Engineer: How does a nanobody grip a surface where charged arginine and lysine side chains lie among aromatic rings and a methionine? That is the problem posed by this AlpA family transcriptional regulator from Alphaproteobacteria.

The target sequence is: MDHYSSADDQFLPARKVWERYGVTSMTLHRWLADTAKDFPAPHYIAKRRYWRLADLIAWEQARPRKAA

The starting nanobody is: ELQLVESGGGLVQAGGSLTVSCAASGRTSSIDYMGWSRQAPGKERELVAGIDRDGDAFYADTVKGRFTISRDNAKNTLYLQMNSLKPEDTAMYYCAAYRIDSNGDETVYWGQGTQVTVSG

A model of the two together, with the target as the first chain:
């Protein structure tokens, strides 16, 4: 079960992203509309939204106190 | 398969109004969320407005109070009424529809876009 490489280059599809934050697909759409949230924009690949994991981690670390 | 076709774009003066439309055809019955995004030359595509299955609308802060999203389910058509237009609203406007399948996976469908140009 050794899995390599590219964890630093990993992209997550939208379902994995909203599951990561414990929210819904609709909340994720609302976050993207909210400029105060400054949530990273997705990349659109093959009819799916993907986020670079590094961008999500950077966003989490830039949030004020108690980042989830 | 689900297809989206935008129309209604054009040239308008700053302060003016314009409505763009998105006609959906094919498998329209299972759409969970529809929205408008826009892309100006040299910029990333950005969400403009969305409307969920329950009819609740969301707007980007840059358009809030000026744009209204609505949907006519009988015509399978999504609308964006744009008022008080500014030169910075100039972009290709894309309709998007999102479907979540039984596995919970989200698929997005895009139209080809309609150009809105605001002269200032």
């Amino acid at each position: 079960m050794d899995h390599y490489s590219s964890a630093d280059d990993q992209f997550l599809p939208a379902r994995k992203v909203w599951e990561r934050y414990g929210v819904t697909s609709m909340t994720l759409h609302r976050w993207l509309a909210d400029t105060a949230k400054d949530f990273p924009a997705p990349h659109y690949i093959a009819k799916r939204r993907y986020w670079r994991l590094a961008d999500l981690i950077a966003w989490e670390q830039a949030r004020p106190r108690k980042a989830a | 398969e689900l297809q989206l076709v935008e129309s209604g774009g054009g040239l308008v003066q700053a302060g003016g109004s314009l409505t763009v439309s998105c006609a959906a055809s094919g498998r329209t019955s299972s759409i969970d969320y529809m929205g408008w995004s826009r892309q100006a030359p040299g910029k990333e595509r950005e969400l403009v407005a969305g409307i969920d299955r329950d009819g609740d609308a969301f707007y980007a802060d840059t358009v809030k109070g000026r744009f209204t999203i609505s949907r006519d389910n009988a015509k399978n058509t999504l609308y964006l009424q744009m008022n008080s237009l500014k030169p910075e609203d100039t972009a290709m406007y894309y309709c998007a529809a999102y479907r979540i399948d039984s596995n919970g996976d989200e698929t997005v469908y895009w139209g080809q876009g309609t150009q809105v140009t605001v002269s200032g």

Analyst: It has to cover nonpolar surface without leaving charges buried and unpaired. All structures and binding effects here are computed estimates, with no experimental test behind them. Numbering runs sequentially along each chain, not by an antibody scheme.

Engineer: The first step is N103→R/D105→A in CDR3. N103 grazes target R15, while D105 forms a salt bridge with it. What happens?

Analyst: Predicted affinity falls. R103 only brushes target P13 and R15, and A105 rests against R48. Removing an acid and adding a base beside arginines is probably unfavorable, though the two effects aren't separated.

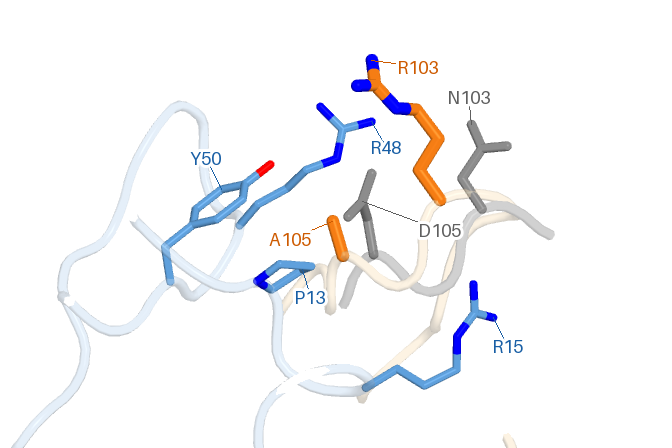
N103→R/D105→A near target P13, R15, R48 and Y50, with old side chains gray, new ones orange and target residues blue. Only one of the repeated predictions is pictured each time, with dashes for its possible hydrogen bonds; only those that persist from model to model count as bonds in the text.

Engineer: What about F58→Y in CDR2, where the ring lies against target H29 and R30?

Analyst: Predicted affinity is about unchanged, so F58 stays. The tyrosine touches target R30 and A33 and hydrogen-bonds to R30, perhaps just offsetting the lost H29 contact.

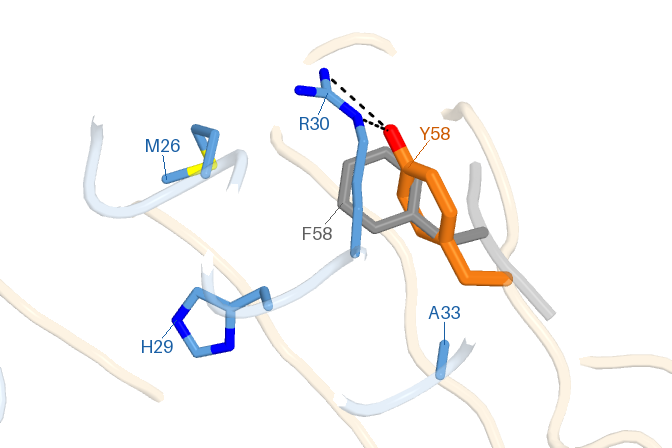
F58→Y beside target M26, H29, R30 and A33.

Engineer: In CDR1, Y33 sits against target M26 and H29. How does Y33→S fare?

Analyst: The modelled interaction holds roughly steady, and the swap isn't kept. Serine scarcely reaches either residue, which suggests the large ring is dispensable here.

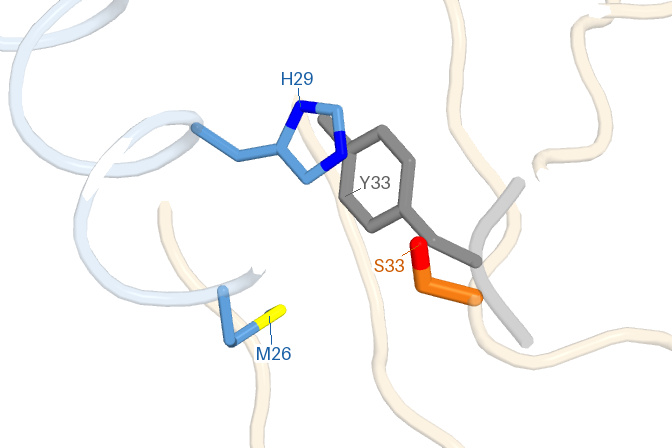
Y33→S beside target M26 and H29.

Engineer: Next is Y98→R in CDR3. The tyrosine contacts target H29 and R49 and hydrogen-bonds to Y44.

Analyst: Predicted affinity decreases sharply. No reliable bound arrangement emerges, so the new contacts are unknown. A positive charge replacing a ring beside target R49 is a plausible cause.

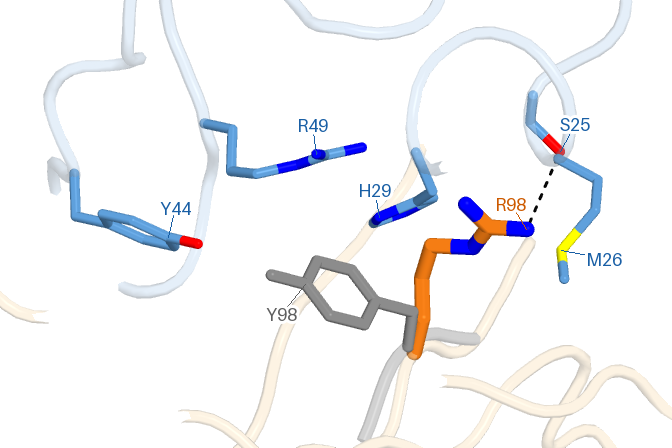
Y98→R with target H29, Y44 and R49.

Engineer: And Y59→F/Y109→Q? These tyrosines only skim target A33 and K47, respectively.

Analyst: There is little change in predicted affinity, and neither swap is kept. F59 remains peripheral. Q109 hydrogen-bonds to target K47 while binder T107 loses contact with that lysine, possibly an even trade.

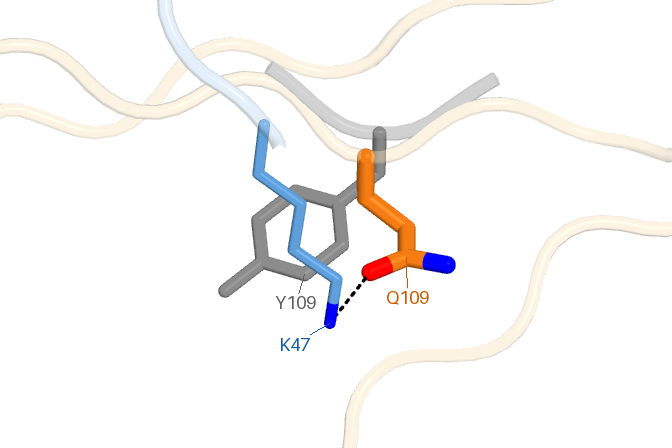
Y109→Q beside target K47.

Engineer: Y33→S/F58→E changes both rings facing the target helix that carries M26, H29 and R30. What follows?

Analyst: The modelled interaction gets much weaker, and the binder can't be placed with confidence. S33 alone is tolerated, so suspicion falls on E58 or on losing both rings together. A nearby arginine apparently doesn't ensure that an acid will fit.

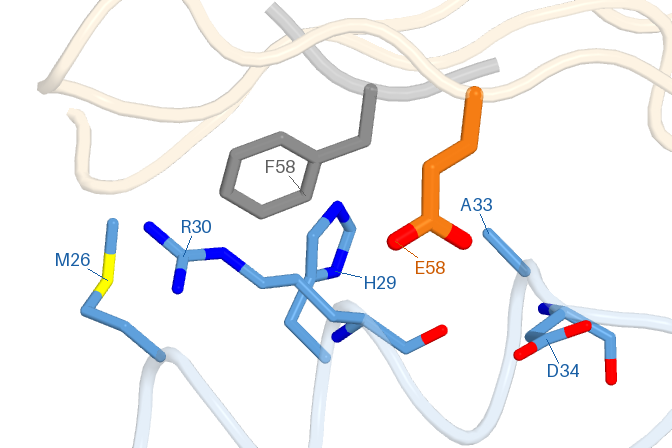
F58→E with target M26, H29, R30, A33 and D34.

Engineer: G104 in CDR3 lies just within reach of target R15 and W18. What does G104→L do?

Analyst: Predicted affinity decreases. Leucine settles against target R15, but polar links from binder D52, Y98 and E106 disappear. The loop may need glycine's flexibility to seat its other residues.

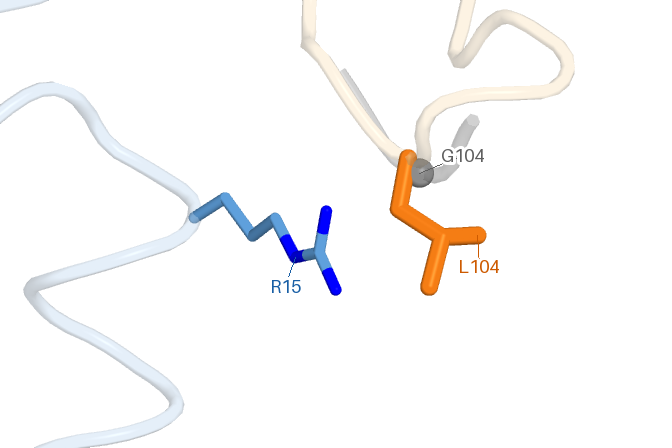
G104→L beside target R15.

Engineer: Then comes D52→N/N103→F. D52 touches target M26 and forms a salt bridge with R30, while N103 grazes R15.

Analyst: Predicted affinity stays about level, so the starting sequence remains the working design. N52 keeps the M26 contact without the bridge, and F103 hardly engages R15. That bridge seems to contribute little.

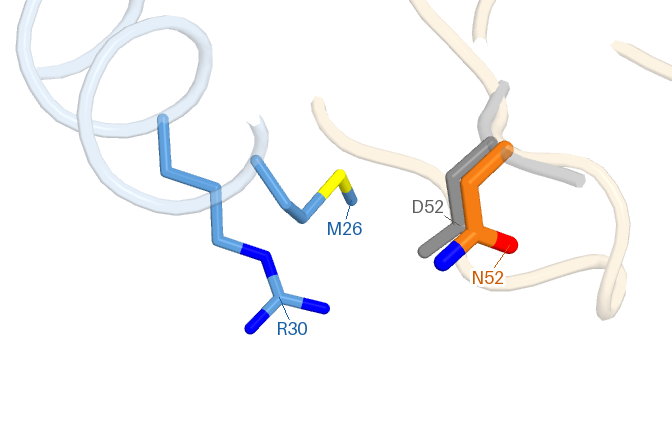
D52→N beside target M26 and R30.

Engineer: What about T107→W, at a CDR3 position that leans on target K47?

Analyst: Predicted affinity rises, and W107 joins the working design. It lies against target R48 while binder Y109 takes up contact with K47. A broad aromatic ring suits arginine's flat charged group, which may outweigh the lost polar links to target R30 and Y44.

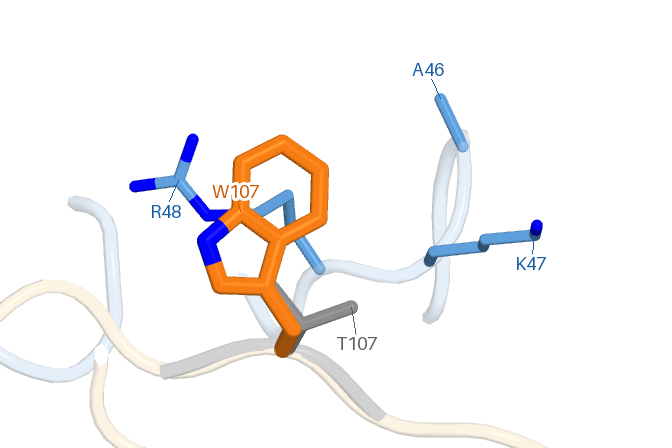
T107→W beside target A46, K47 and R48.

Engineer: On that background, consider D56→Q/V108→E. D56 skims target R30. V108 nestles among target Y44, K47 and R48, with a backbone-to-backbone hydrogen bond to K47.

Analyst: Predicted affinity falls steeply, with no dependable pose. My inference is that a charged side chain suits valine's snug site poorly, despite the basic neighbors, but this step doesn't isolate it.

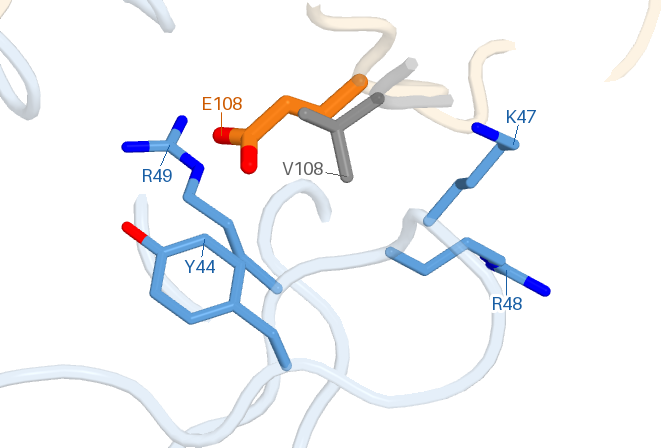
V108→E with target Y44, K47, R48 and R49.

Engineer: And W107→Q/V108→W, changing both the ring against target R48 and that same valine?

Analyst: The modelled interaction becomes far weaker, and its geometry is uncertain. Tryptophan may crowd the backbone pairing at 108, while glutamine gives up the aromatic contact at 107. Either could contribute.

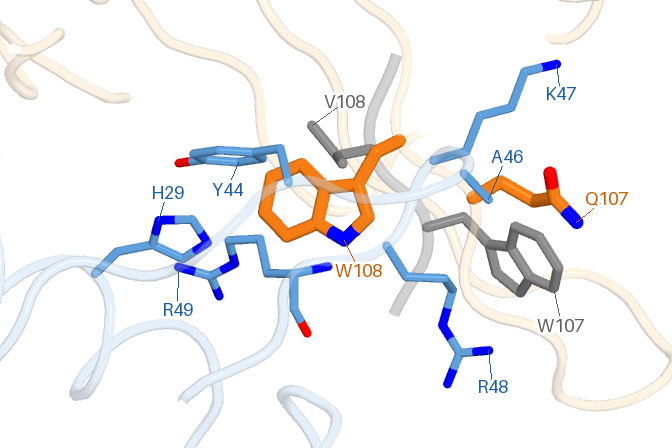
W107→Q/V108→W laid onto the earlier pose, near target Y44, K47, R48 and R49.

Engineer: Next is Y33→D/E106→K. Y33 now contacts target S25, M26 and H29, hydrogen-bonding to S25 and H29. E106 bonds to those two as well, touches A14 and W18, and forms a salt bridge with R49.

Analyst: Predicted affinity decreases greatly, and no trustworthy complex results. Lysine would turn attraction to target R49 into repulsion, although the new charge at binder position 33 may also cost something.

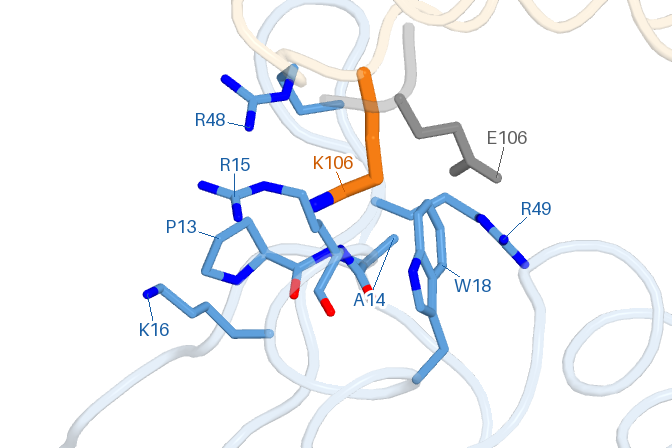
E106→K laid onto the earlier pose, near target A14, R15, W18, R48 and R49.

Engineer: What does N103→D do alone, given asparagine's marginal contact with target R15?

Analyst: Predicted affinity hardly moves, so N103 stays. The variant gains a hydrogen bond to R15 involving backbone, but at the interface's edge, competition from water may leave little benefit.

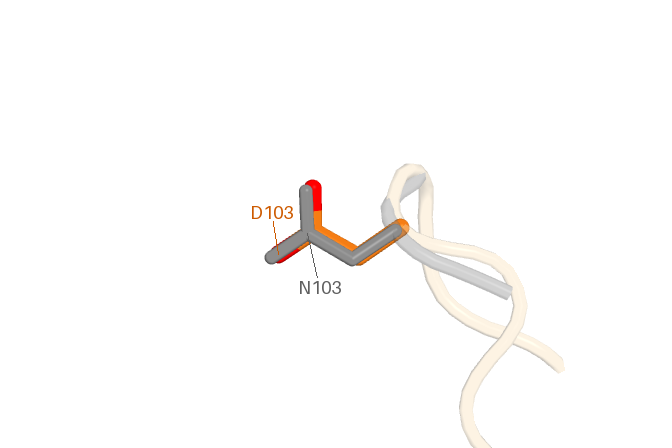
N103→D in the binder's CDR3.

Engineer: Y33→F removes the hydroxyl from a residue that touches target S25, M26 and H29 and hydrogen-bonds to S25 and H29. What is the result?

Analyst: The modelled interaction gets stronger, and F33 is carried forward with W107. The ring still meets M26 and H29, while binder I100 gains contact with target W18, and W107 with K47. Those hydrogen bonds may not have repaid the cost of stripping water from the hydroxyl.

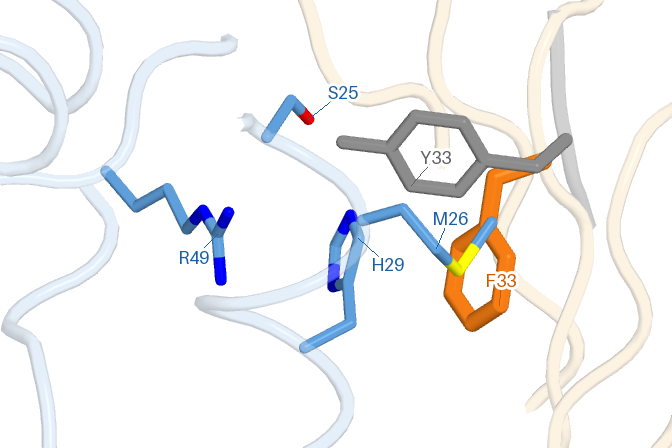
Y33→F beside target S25, M26, H29 and R49.

Engineer: How about D56→Q by itself, at the fringe of target R30?

Analyst: Predicted affinity is essentially the same, and D56 remains. Glutamine is just as peripheral. Although the background differs, this points to V108→E as the likely problem in the earlier pair.

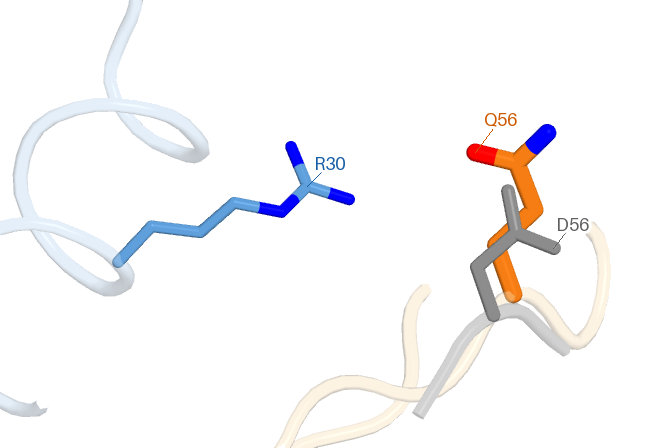
D56→Q near target R30.

Engineer: F58 now touches target M26, H29, R30 and A33. What does F58→Y do in this setting?

Analyst: Here predicted affinity falls, so F58 stays. Tyrosine hydrogen-bonds to H29 but loses M26, and binder V108 shifts its packing from target K47 and R48 to R49. Accommodating the hydroxyl may displace the binder in this background.

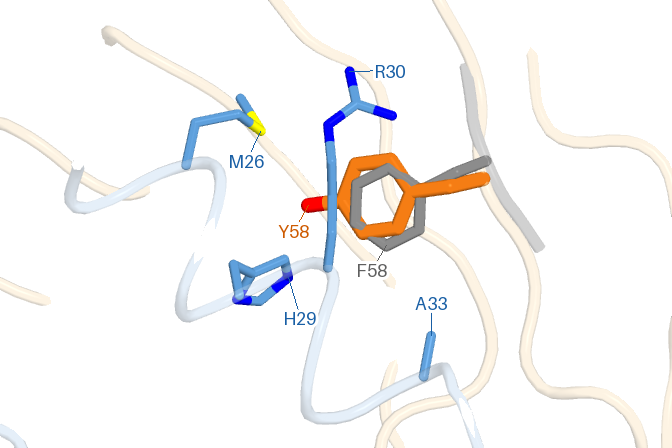
F58→Y in the F33 background, beside target M26, H29, R30 and A33.

Engineer: Take Y98→L/E106→L. Y98 contacts target H29 and R49. E106 touches A14 and W18, hydrogen-bonds to S25 and R48, and pairs with R49's charge.

Analyst: The modelled interaction gets far weaker. The binder adopts a different pose, with L98 against target I45 and L106 against F11, I45 and Y50. Losing both partners of R49 probably removes what sets the original orientation.

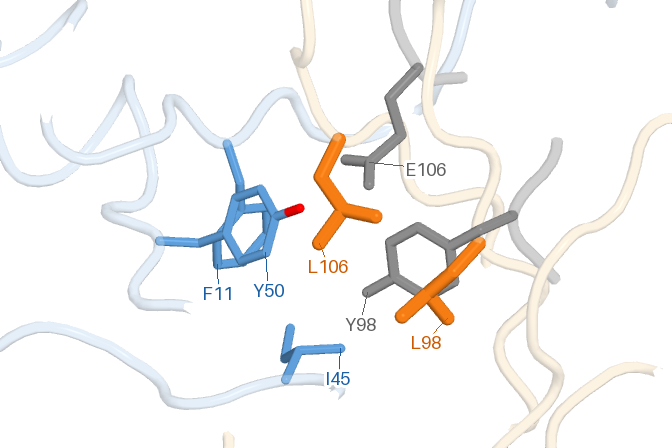
Y98→L/E106→L near target F11, I45 and Y50, with the old binder laid onto the new pose.

Engineer: And A57→T in CDR2, where alanine only brushes target R30?

Analyst: Predicted affinity shows no real change, and A57 is retained. Threonine scarcely reaches R30 either, so it probably has little to act on.

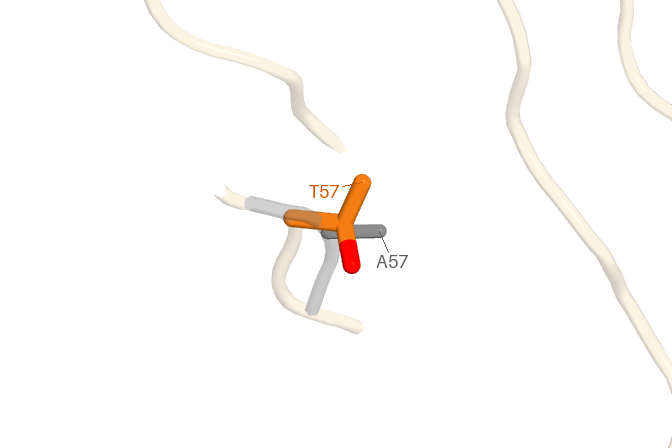
A57→T in the binder's CDR2.

Engineer: What about F33→V/F58→Y? Both rings contact target M26 and H29, and F58 also meets R30 and A33.

Analyst: Predicted affinity increases, and both swaps are kept. V33 touches H29, while Y58 hydrogen-bonds to H29 and retains M26, R30 and A33. Binder D32 also replaces E106 in bonding to target S25. Since Y58 is unfavorable alongside F33, the smaller valine may give it room, though V33 alone is untested.

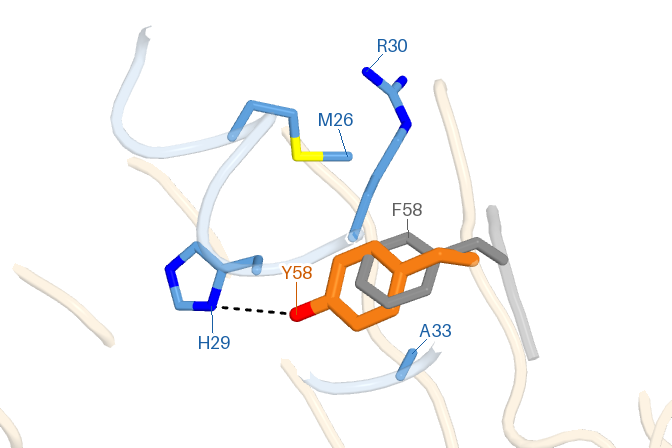
F58→Y in the variant carrying V33, beside target M26, H29, R30 and A33.

Engineer: Which design comes out best overall?

Analyst: The one carrying Y33→V/F58→Y/T107→W. Its predicted affinity is far above the start's, and its interface is modelled with confidence.

Its sequence is: ELQLVESGGGLVQAGGSLTVSCAASGRTSSIDVMGWSRQAPGKERELVAGIDRDGDAYYADTVKGRFTISRDNAKNTLYLQMNSLKPEDTAMYYCAAYRIDSNGDEWVYWGQGTQVTVSG

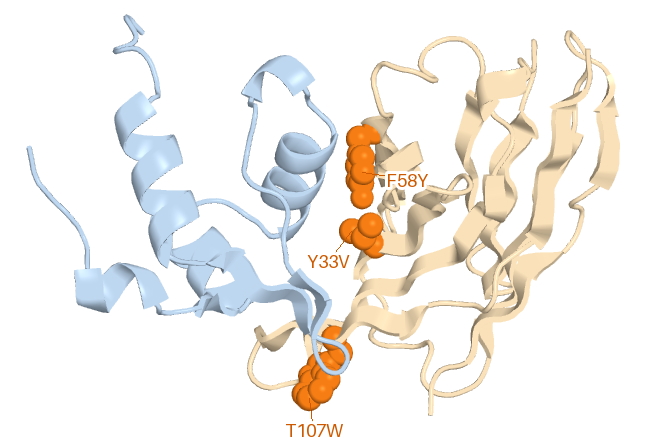
The final complex, with the target pale blue, the binder pale orange and the side chains changed from the start as orange spheres.

Engineer: So what does this target want from a binder?

Analyst: The predictions favor a CDR3 that meets the target's arginines with both acids and rings: D105 by R15 and R48, E106 and Y98 by R49, and W107 against K47 and R48. They favor compact, nonpolar V108 against target Y44, its backbone paired with K47, and glycine over leucine at 104. On the helix around target H29, the preferred combination is a small hydrophobic side chain at binder position 33 with tyrosine at 58, chosen together.

They argue against positive charges facing those arginines, acids replacing the packed side chains at 58 or 108, and extra bulk at 108, though much of that evidence comes from paired swaps. The changes tried at peripheral binder positions 56, 57, 59 and 103 offer no predicted gain.